Researcher: The target is lipopolysaccharide heptosyltransferase II from a Burkholderiaceae bacterium: MPRILVIAPHWIGDAVMSLPLITLIHNRFPNSSIDVLCTPWVGPIYRACPEMTSIIEHDFQHGALQWGLRRSIAQELKRQDYEMAFVLPNSFKSALIPWLAKIPKRIGYQGEFRFGLINLSLPNPSRHVRTPMIEHYAKLVEGLNPNSGSKKSSSASLND

The starting nanobody, numbered sequentially along its chain, is: DVQLVESGGGSVQAGGSLRLSCAASGKTDGILAMGWFRQAPGKEREGVAAGLVSPDPTYYADSVKGRFTVSLDNAENTVYLQMNSLKPEDTALYYCAAAKPDEDSPDPEAEITYWGQGTQVTVSS

A model of the two together, with the target as the first chain:
């Protein structure tokens, strides 16, 4: 059974607006499990989502890297053998866990410091064009298609 | 705001080495990562190498893995790029960059990137 990870947004409103993406993922991969990694305060949104298999909650703090926490979570998730991750936030921090967990398909929008962390990227809209968040998140399924404008990038390596 | 000043660019024969440095000044508290990007004529700017401020993990574009090493000196807010086994394809304007939280964004995960002016690296065959 394929396993799919979703890296959730941090705000309740954004989490609600991400639910159509979850439905699209489920319709594309009906025999997969779909897990979400989120903060506890958005967890109830995903617990109400019938397409979700598991809700993984951790308390990520604003503006902080929390490297030790992210590395420990990635070690746990690595054992789950996720085939893909959808990274909904646009920060480079939000891509660290799927990258450290060695998830082979990491889908998200382009960002400068996300090079190598996201390897199935979509062009990020300019700041002058504001796409509704429902459409913004739903478009991430297009990152799976080679002709959708996504750009496959090289994976980064951790250098101790 | 953050000001970034690159140095160490120049011309070198293929197979040679160069070391770039970049010092950050101004409001440097809260920098999460520093790194190097490059832009060749007629191409889009691309990431080369980056490091997290604390702890110090680094990551690289596939095209430079094994040849380039990024390192950060957190006490001096300085990032370095050691470039070995240089190829003509590495010819580009190299930019230093730093990522900080965007405190003005309603999204608490939003980040802002500060850029240096760039330093030219030219690798002749």
């Amino acid at each position: 059974m394929p396993r799919i990870l979703v890296i959730a947004p941090h705000w309740i409103g954004d989490a609600v607006m991400s639910l159509p993406l979850i439905t699209l993922i489920h319709n594309r991969f009906p025999n997969s499990s779909i897990d979400v990694l989120c903060t506890p305060w958005v967890g109830p949104i995903y617990r109400a989502c019938p397409e979700m298999t598991s809700i993984i909650e951790h308390d990520f703090q604003h503006g902080a890297l929390q490297w030790g926490l992210r590395r420990s979570i990635a070690q746990e998730l690595k054992r789950q053998d996720y085939e893909m991750a959808f990274v909904l936030p646009n920060s480079f921090k939000s891509a660290l866990i799927p990258w450290l967990a060695k998830i082979p398909k990491r889908i998200g929008y382009q960002g400068e410091f996300r090079f190598g962390l996201i390897n199935l990227s979509l062009p990020n809209p300019s700041r002058h064009v504001r796409t509704p968040m429902i459409e913004h998140y739903a478009k991430l399924v297009e990152g799976l298609n080679p002709n959708s404008g996504s750009k496959k990038s090289s994976s980064a390596s951790l250098n101790d | 705001d953050v000001q970034l000043v690159e140095s160490g660019g120049g011309s070198v024969q293929a197979g040679g080495s160069l070391r770039l440095s970049c010092a950050a000044s101004g409001k440097t508290d809260g920098i999460l990562a520093m790194g190097w990007f490059r832009q060749a004529p007629g191409k889009e700017r691309e990431g080369v190498a980056a490091g997290l401020v604390s702890p110090d993990p680094t990551y690289y574009a596939d095209s430079v893995k094994g040849r380039f090493t990024v390192s950060l000196d957190n006490a001096e807010n300085t990032v370095y790029l050691q470039m070995n086994s240089l190829k003509p394809e590495d010819t580009a304007l190299y930019y230093c960059a730093a990522a900080k939280p965007d405190e003005d964004s309603p999204d608490p995960e939003a980040e802002i990137t500060y850029w240096g002016q760039g330093t030219q690296v030219t690798v002749s065959s």

Modeller: None of these binders has been made or tested, so every structure and binding effect is a prediction.

Researcher: The first trial swaps the binder's A to L at position 33, P to N at 57 and T to I at 113. Good or bad for binding?

Modeller: Neither, by prediction, so the starting design stays. In CDR1, L33 meets the same target rings as alanine, F92 and F113. In CDR2, N57 keeps the target's W67 but loses L158, while I113 in CDR3 sits closer against the target's E112 and F113. Gains and losses may cancel.

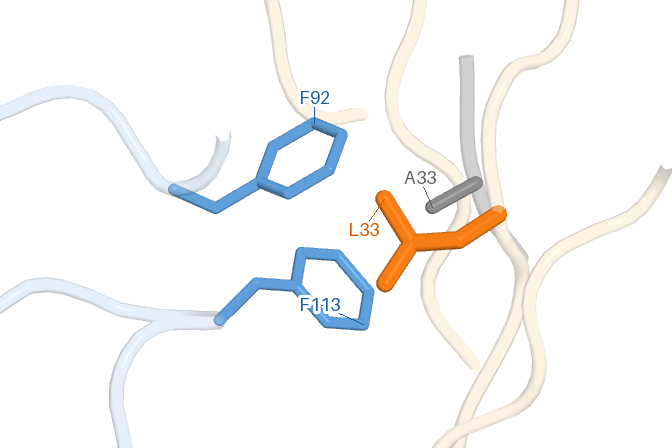
A to L at position 33 beside target F92 and F113, with the old side chain gray, the new one orange and target residues blue. Only one of the repeated predictions is pictured each time, with dashes for its possible hydrogen bonds; only those that persist from model to model count as bonds in the text.

Researcher: Do A to S at position 50, P to N at 106 and E to D at 111 leave binding unchanged?

Modeller: Yes, about unchanged in the model, and none is kept. S50 in CDR2 still fits against the target's F113 and F115. In CDR3, N106 leans further onto the target's W11, and the shorter D111 preserves the hydrogen bond to the target's F92 backbone.

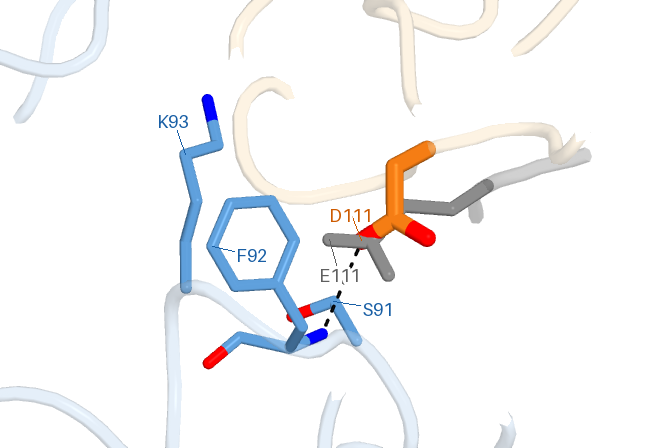
E to D at position 111, with target S91, F92 and K93.

Researcher: Are T to Y at position 58, Y to Q at 59 and E to L at 111 expected to enhance or reduce affinity?

Modeller: They are expected to reduce it. In CDR2, Y58 loses threonine's backbone hydrogen bond to the target's N159. Q59 still bonds to the target's F113 backbone but gives up W99 and A156, and leucine at 111 loses the bond to F92. Any of these losses could be responsible.

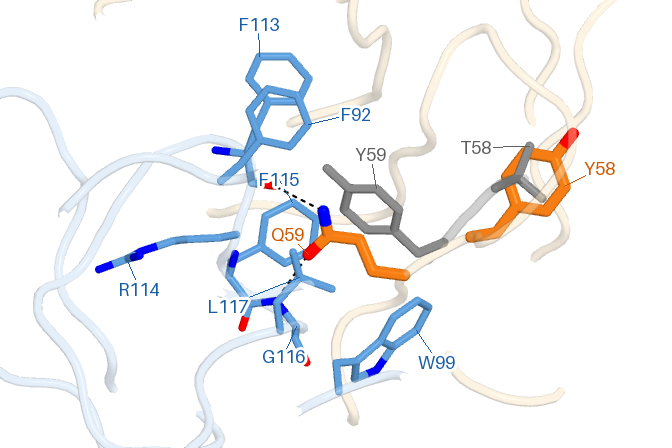
Y to Q at position 59 and T to Y at 58, with target W99, F113, F115 and L117.

Researcher: What do G to V at position 35 and A to Y at 50 do to target engagement?

Modeller: Engagement is predicted to weaken. V35 in CDR1 reaches the target's F113 and F115, and Y50 hydrogen-bonds to both their backbones. But the binder's L32 loses the target's K93, and its L52 loses L96. Perhaps the added bulk shifts the binder, so extra contacts need not mean a better fit.

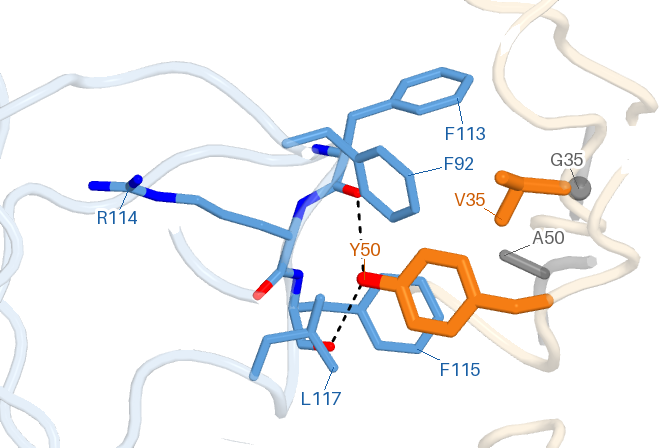
A to Y at position 50 and G to V at 35, with target F92, F113 and F115.

Researcher: With Y to V at position 59, A to I at 97 and A to Y at 99, is the binder tighter or looser?

Modeller: Far looser, as modelled. V59 loses tyrosine's bond to the target's F113 backbone and its reach to L117 and A156. In CDR3, I97 and Y99 put large side chains against the target's F113, where alanines sufficed, and the binder's F37 loses that ring. Crowding may compound the loss of the tyrosine.

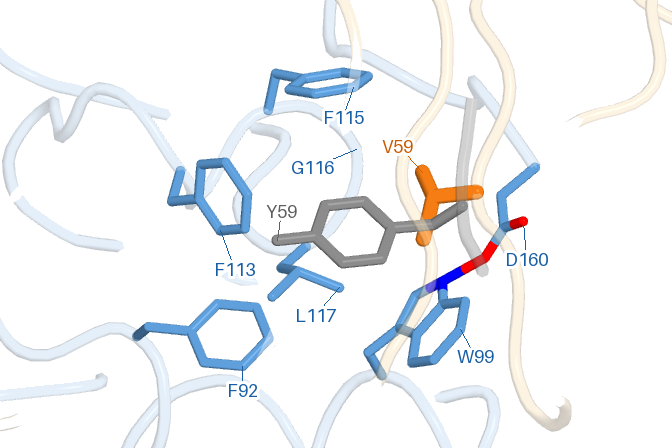
Y to V at position 59, with target W99, F113, F115 and L117.

Researcher: How would you classify P to A at position 57 with E to D at 111?

Modeller: As affinity-enhancing by prediction, making this the best design so far. A57 keeps the target's W67 and drops L158, D111 retains glutamate's contacts, and the binder's E109 gains a salt bridge to the target's R70. That bridge also appears in the two neutral trials, so the contacts don't explain the gain.

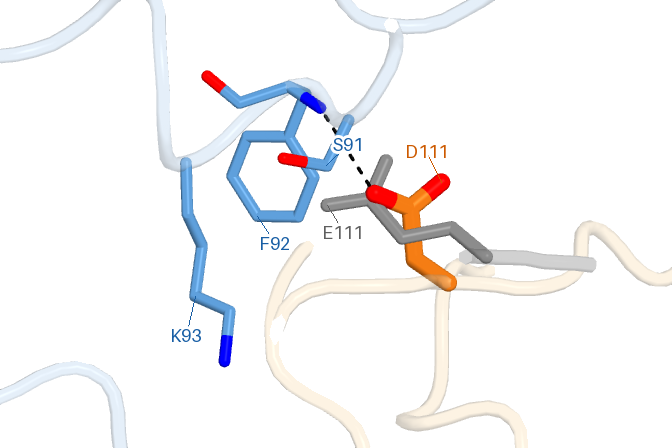
E to D at position 111, with target S91, F92 and K93.

Researcher: Next come A to S at position 97, P to D at 101 and E to G at 109. Good or bad?

Modeller: Good for predicted binding, and all three CDR3 swaps carry forward. Proline only rested on the target's G63, whereas D101 also hydrogen-bonds to that backbone and forms a salt bridge with K93. G109 gives up the target's R70 but bonds backbone to backbone with S91, and S97 stays against F113. The aspartate is a plausible cause, though it isn't isolated.

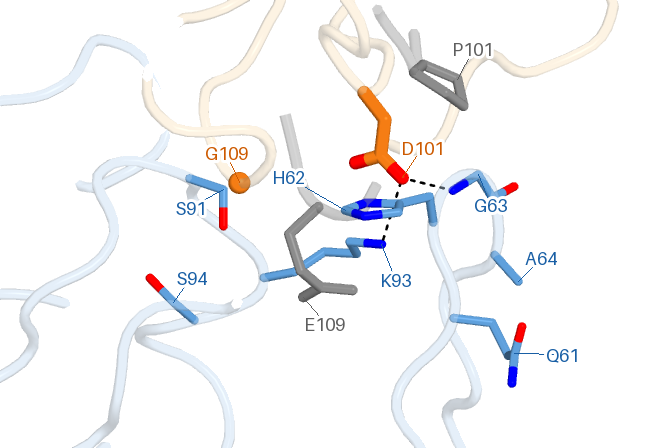
E to G at position 109 and P to D at 101, with target G63, S91 and K93.

Researcher: Do A to V at position 33, P to V at 55 and T to V at 113 leave binding unchanged?

Modeller: Yes, the prediction hardly moves, and they are set aside. V33 touches the target's F92 and F113 as alanine does. V55 in CDR2 adds the target's L65 to W67, while V113 keeps the target's E112 but slips off F113.

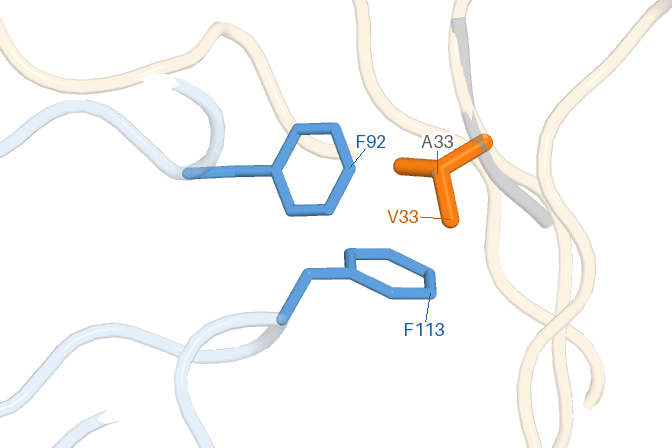
A to V at position 33, with target F92 and F113.

Researcher: Is S to G at position 54, with P to V at 55 and T to V at 113, expected to enhance or reduce affinity?

Modeller: It is expected to do neither, so nothing is kept. S54 in CDR2 only grazes the target's L65 and W67, so glycine has little to lose. V55 again adds L65, and V113 this time keeps both of threonine's partners, suggesting the hydroxyl matters little.

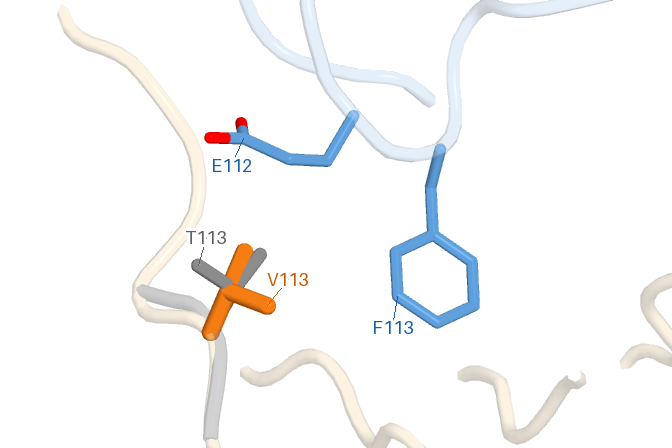
T to V at position 113, with target E112 and F113.

Researcher: Predict the consequence of L to F at position 52, S to M at 97 and G to L at 109.

Modeller: Probably weaker engagement. F52 in CDR2 meets the same target cluster as leucine: L65, W67, F92 and L96. L109 trades the backbone bond with the target's S91 for one with N90. M97 extends to the target's E112, while the binder's R45 and T113 both lose that residue, which may reflect crowding.

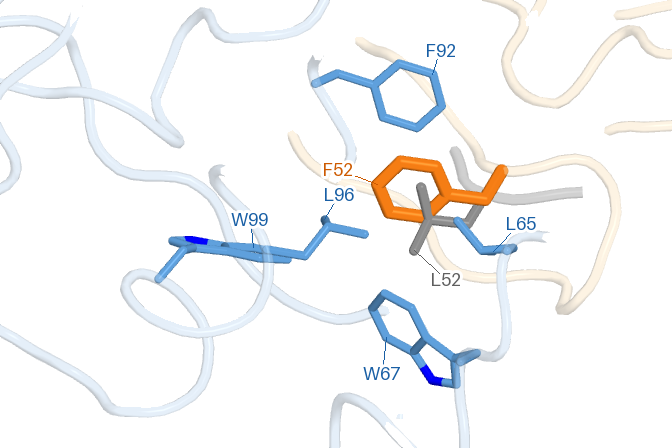
L to F at position 52, with target L65, W67, F92 and L96.

Researcher: Against the best design so far, is L to I at position 52 with D to E at 111 tighter or looser?

Modeller: Looser in the prediction. I52 keeps the target's W67 and F92 and gains W99, but loses L65 and L96. E111 adds a hydrogen bond to the target's K93 backbone. Isoleucine's branch near the backbone may suit the cluster poorly, though the longer acid could share the blame.

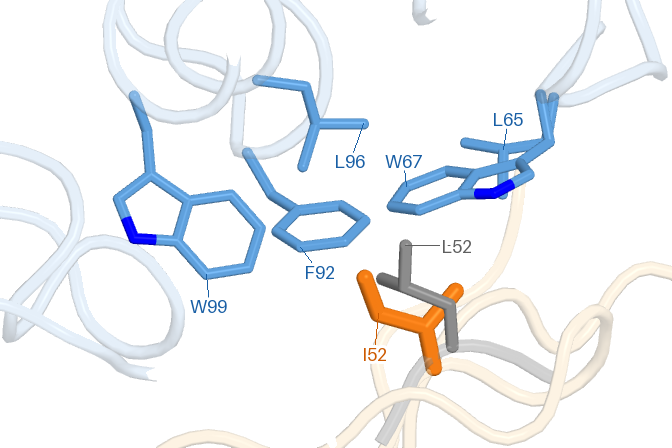
L to I at position 52, with target L65, W67, F92, L96 and W99.

Researcher: Classify A to V at position 33, L to F at 52 and P to I at 55.

Modeller: Predicted to be affinity-enhancing, and this becomes the best design so far. All three keep their target partners: F92 and F113 for V33, the whole cluster for F52, and W67 for I55. Larger nonpolar side chains may fill this surface better. The binder's T58 and Y60 also gain backbone bonds to the target's N159 and S157. Since V33 and F52 each appear in a trial without a gain, no single swap earns the credit.

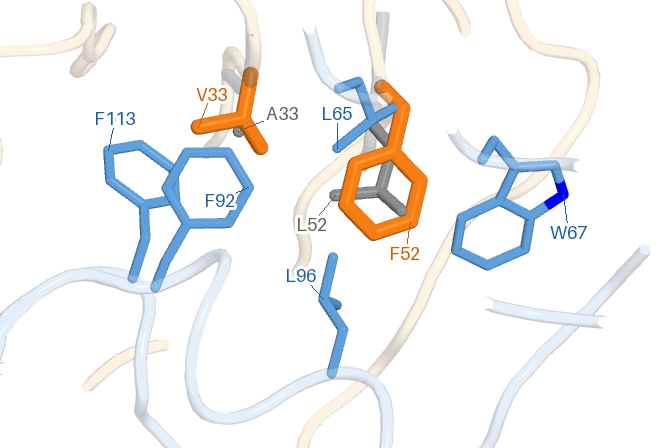
L to F at position 52 and A to V at 33, with target L65, W67, F92 and F113.

Researcher: What about F to L at position 52, A to P at 57 and D to P at 101? Good or bad?

Modeller: Very bad for predicted binding. L52 loses the target's L65, and P57 stays on W67. P101 keeps only a touch on the target's G63, losing H62, the hydrogen bond and the K93 salt bridge. Proline has neither a charge nor a backbone NH to offer there.

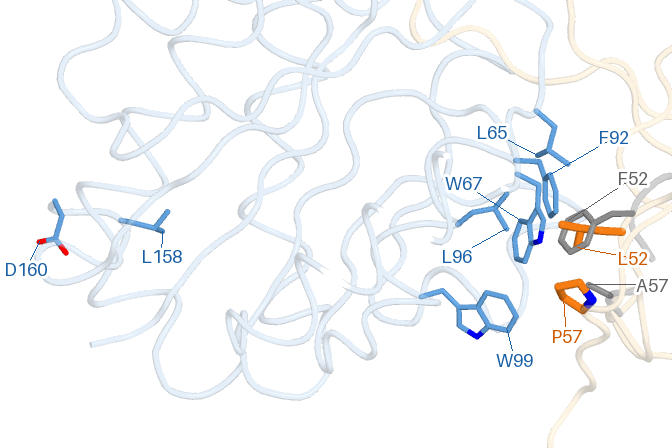
F to L at position 52 and A to P at 57, with target L65, W67, F92 and L96.

Researcher: Do A to S at position 57, T to I at 58 and E to S at 103 leave binding unchanged?

Modeller: No, predicted binding goes down. S57 still meets the target's W67, and S103 in CDR3 still meets H62. I58 keeps the backbone pairing with the target's N159 but loses a further hydrogen bond, presumably from threonine's hydroxyl. That may contribute, although the contacts change little overall.

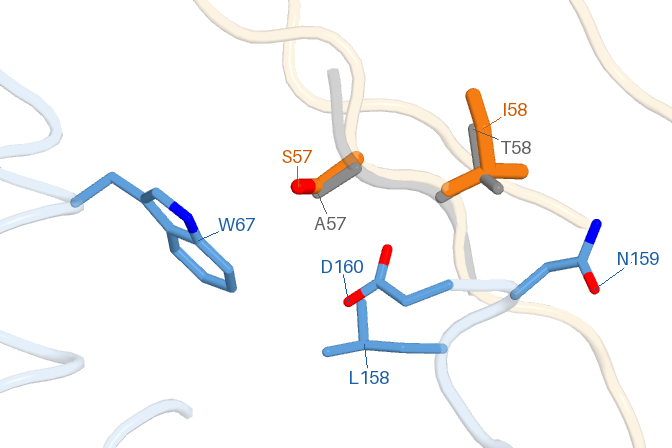
T to I at position 58 and A to S at 57, with target W67, L158 and N159.

Researcher: Are Y to E at position 59 and S to L at 97 expected to enhance or reduce affinity?

Modeller: A large reduction is expected. E59 puts a charge beside the target's nonpolar F115 and loses W99, L117, A156 and the bond to F113. L97 extends to the target's E112, while the binder's F37 loses F113. Again a lost tyrosine comes with bulk at 97, so their effects can't be separated.

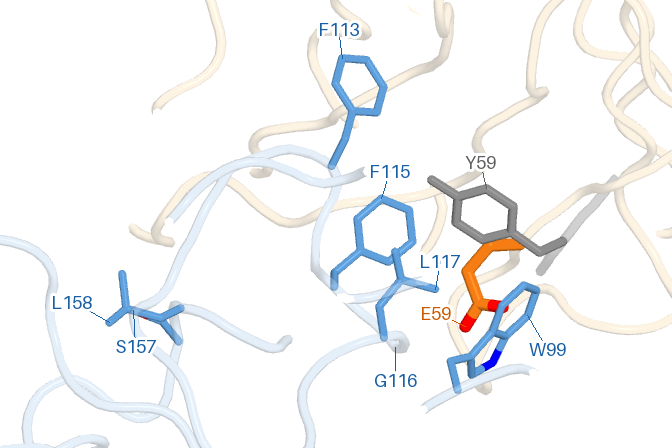
Y to E at position 59, with target W99, F113, F115 and L117.

Researcher: What happens to engagement with V to A at position 33, S to A at 97 and D to P at 101?

Modeller: It is predicted to be much weaker. Both alanines keep their predecessors' contacts, but P101 again loses the target's H62, the G63 hydrogen bond and the K93 salt bridge. Both trials that restore this proline fall steeply, which points to the aspartate without proving it.

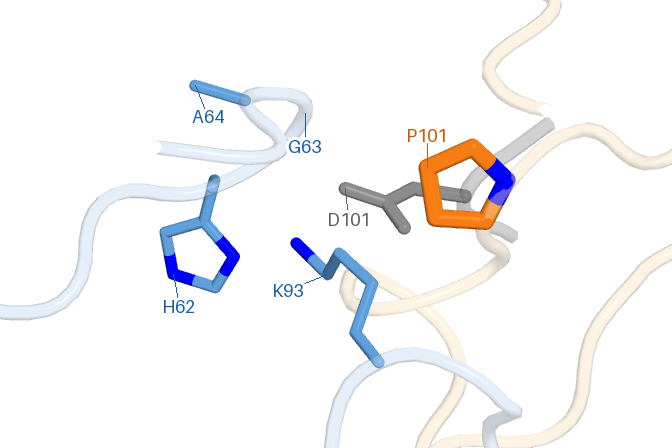
D to P at position 101, with target H62, G63, A64 and K93.

Researcher: Which design is best overall?

Modeller: The one from the twelfth trial, predicted to bind far better than the start, with a confidently modelled interface. It carries V33, F52, I55, A57, S97, D101, G109 and D111: DVQLVESGGGSVQAGGSLRLSCAASGKTDGILVMGWFRQAPGKEREGVAAGFVSIDATYYADSVKGRFTVSLDNAENTVYLQMNSLKPEDTALYYCSAAKDDEDSPDPGADITYWGQGTQVTVSS

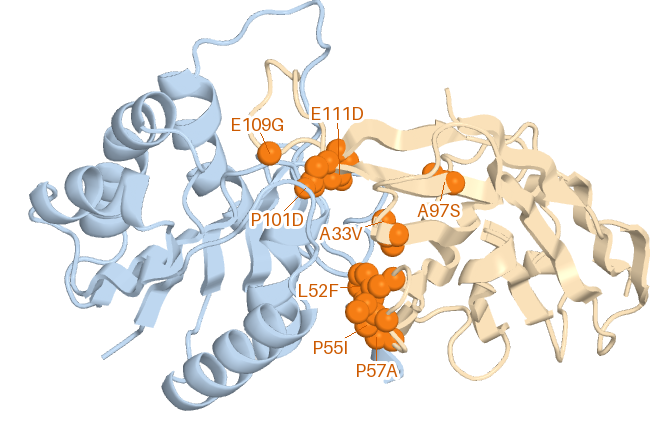
The final complex, with the target pale blue, the binder pale orange and side chains that differ from the start as orange spheres.

Researcher: What does this target want from a binder?

Modeller: The predictions favor nonpolar cover for its aromatic surface, with polar anchors alongside. The binder's F52 meets the target's L65, W67, F92 and L96, with I55 and A57 also on W67 and V33 against F92 and F113. The binder's Y59 spans the target's W99, F115 and L117 while bonding to the F113 backbone. Around that target phenylalanine, the models favor small side chains at binder positions 35, 50, 97 and 99.

For anchors, they favor aspartate at 101 against the target's G63 and K93, glycine at 109 against S91, aspartate at 111 against the F92 backbone, and threonine at 58 against N159. They disfavor replacing Y59, adding bulk at those small positions, isoleucine at 52 and proline at 101. Every swap comes in combination, so these preferences remain inferences.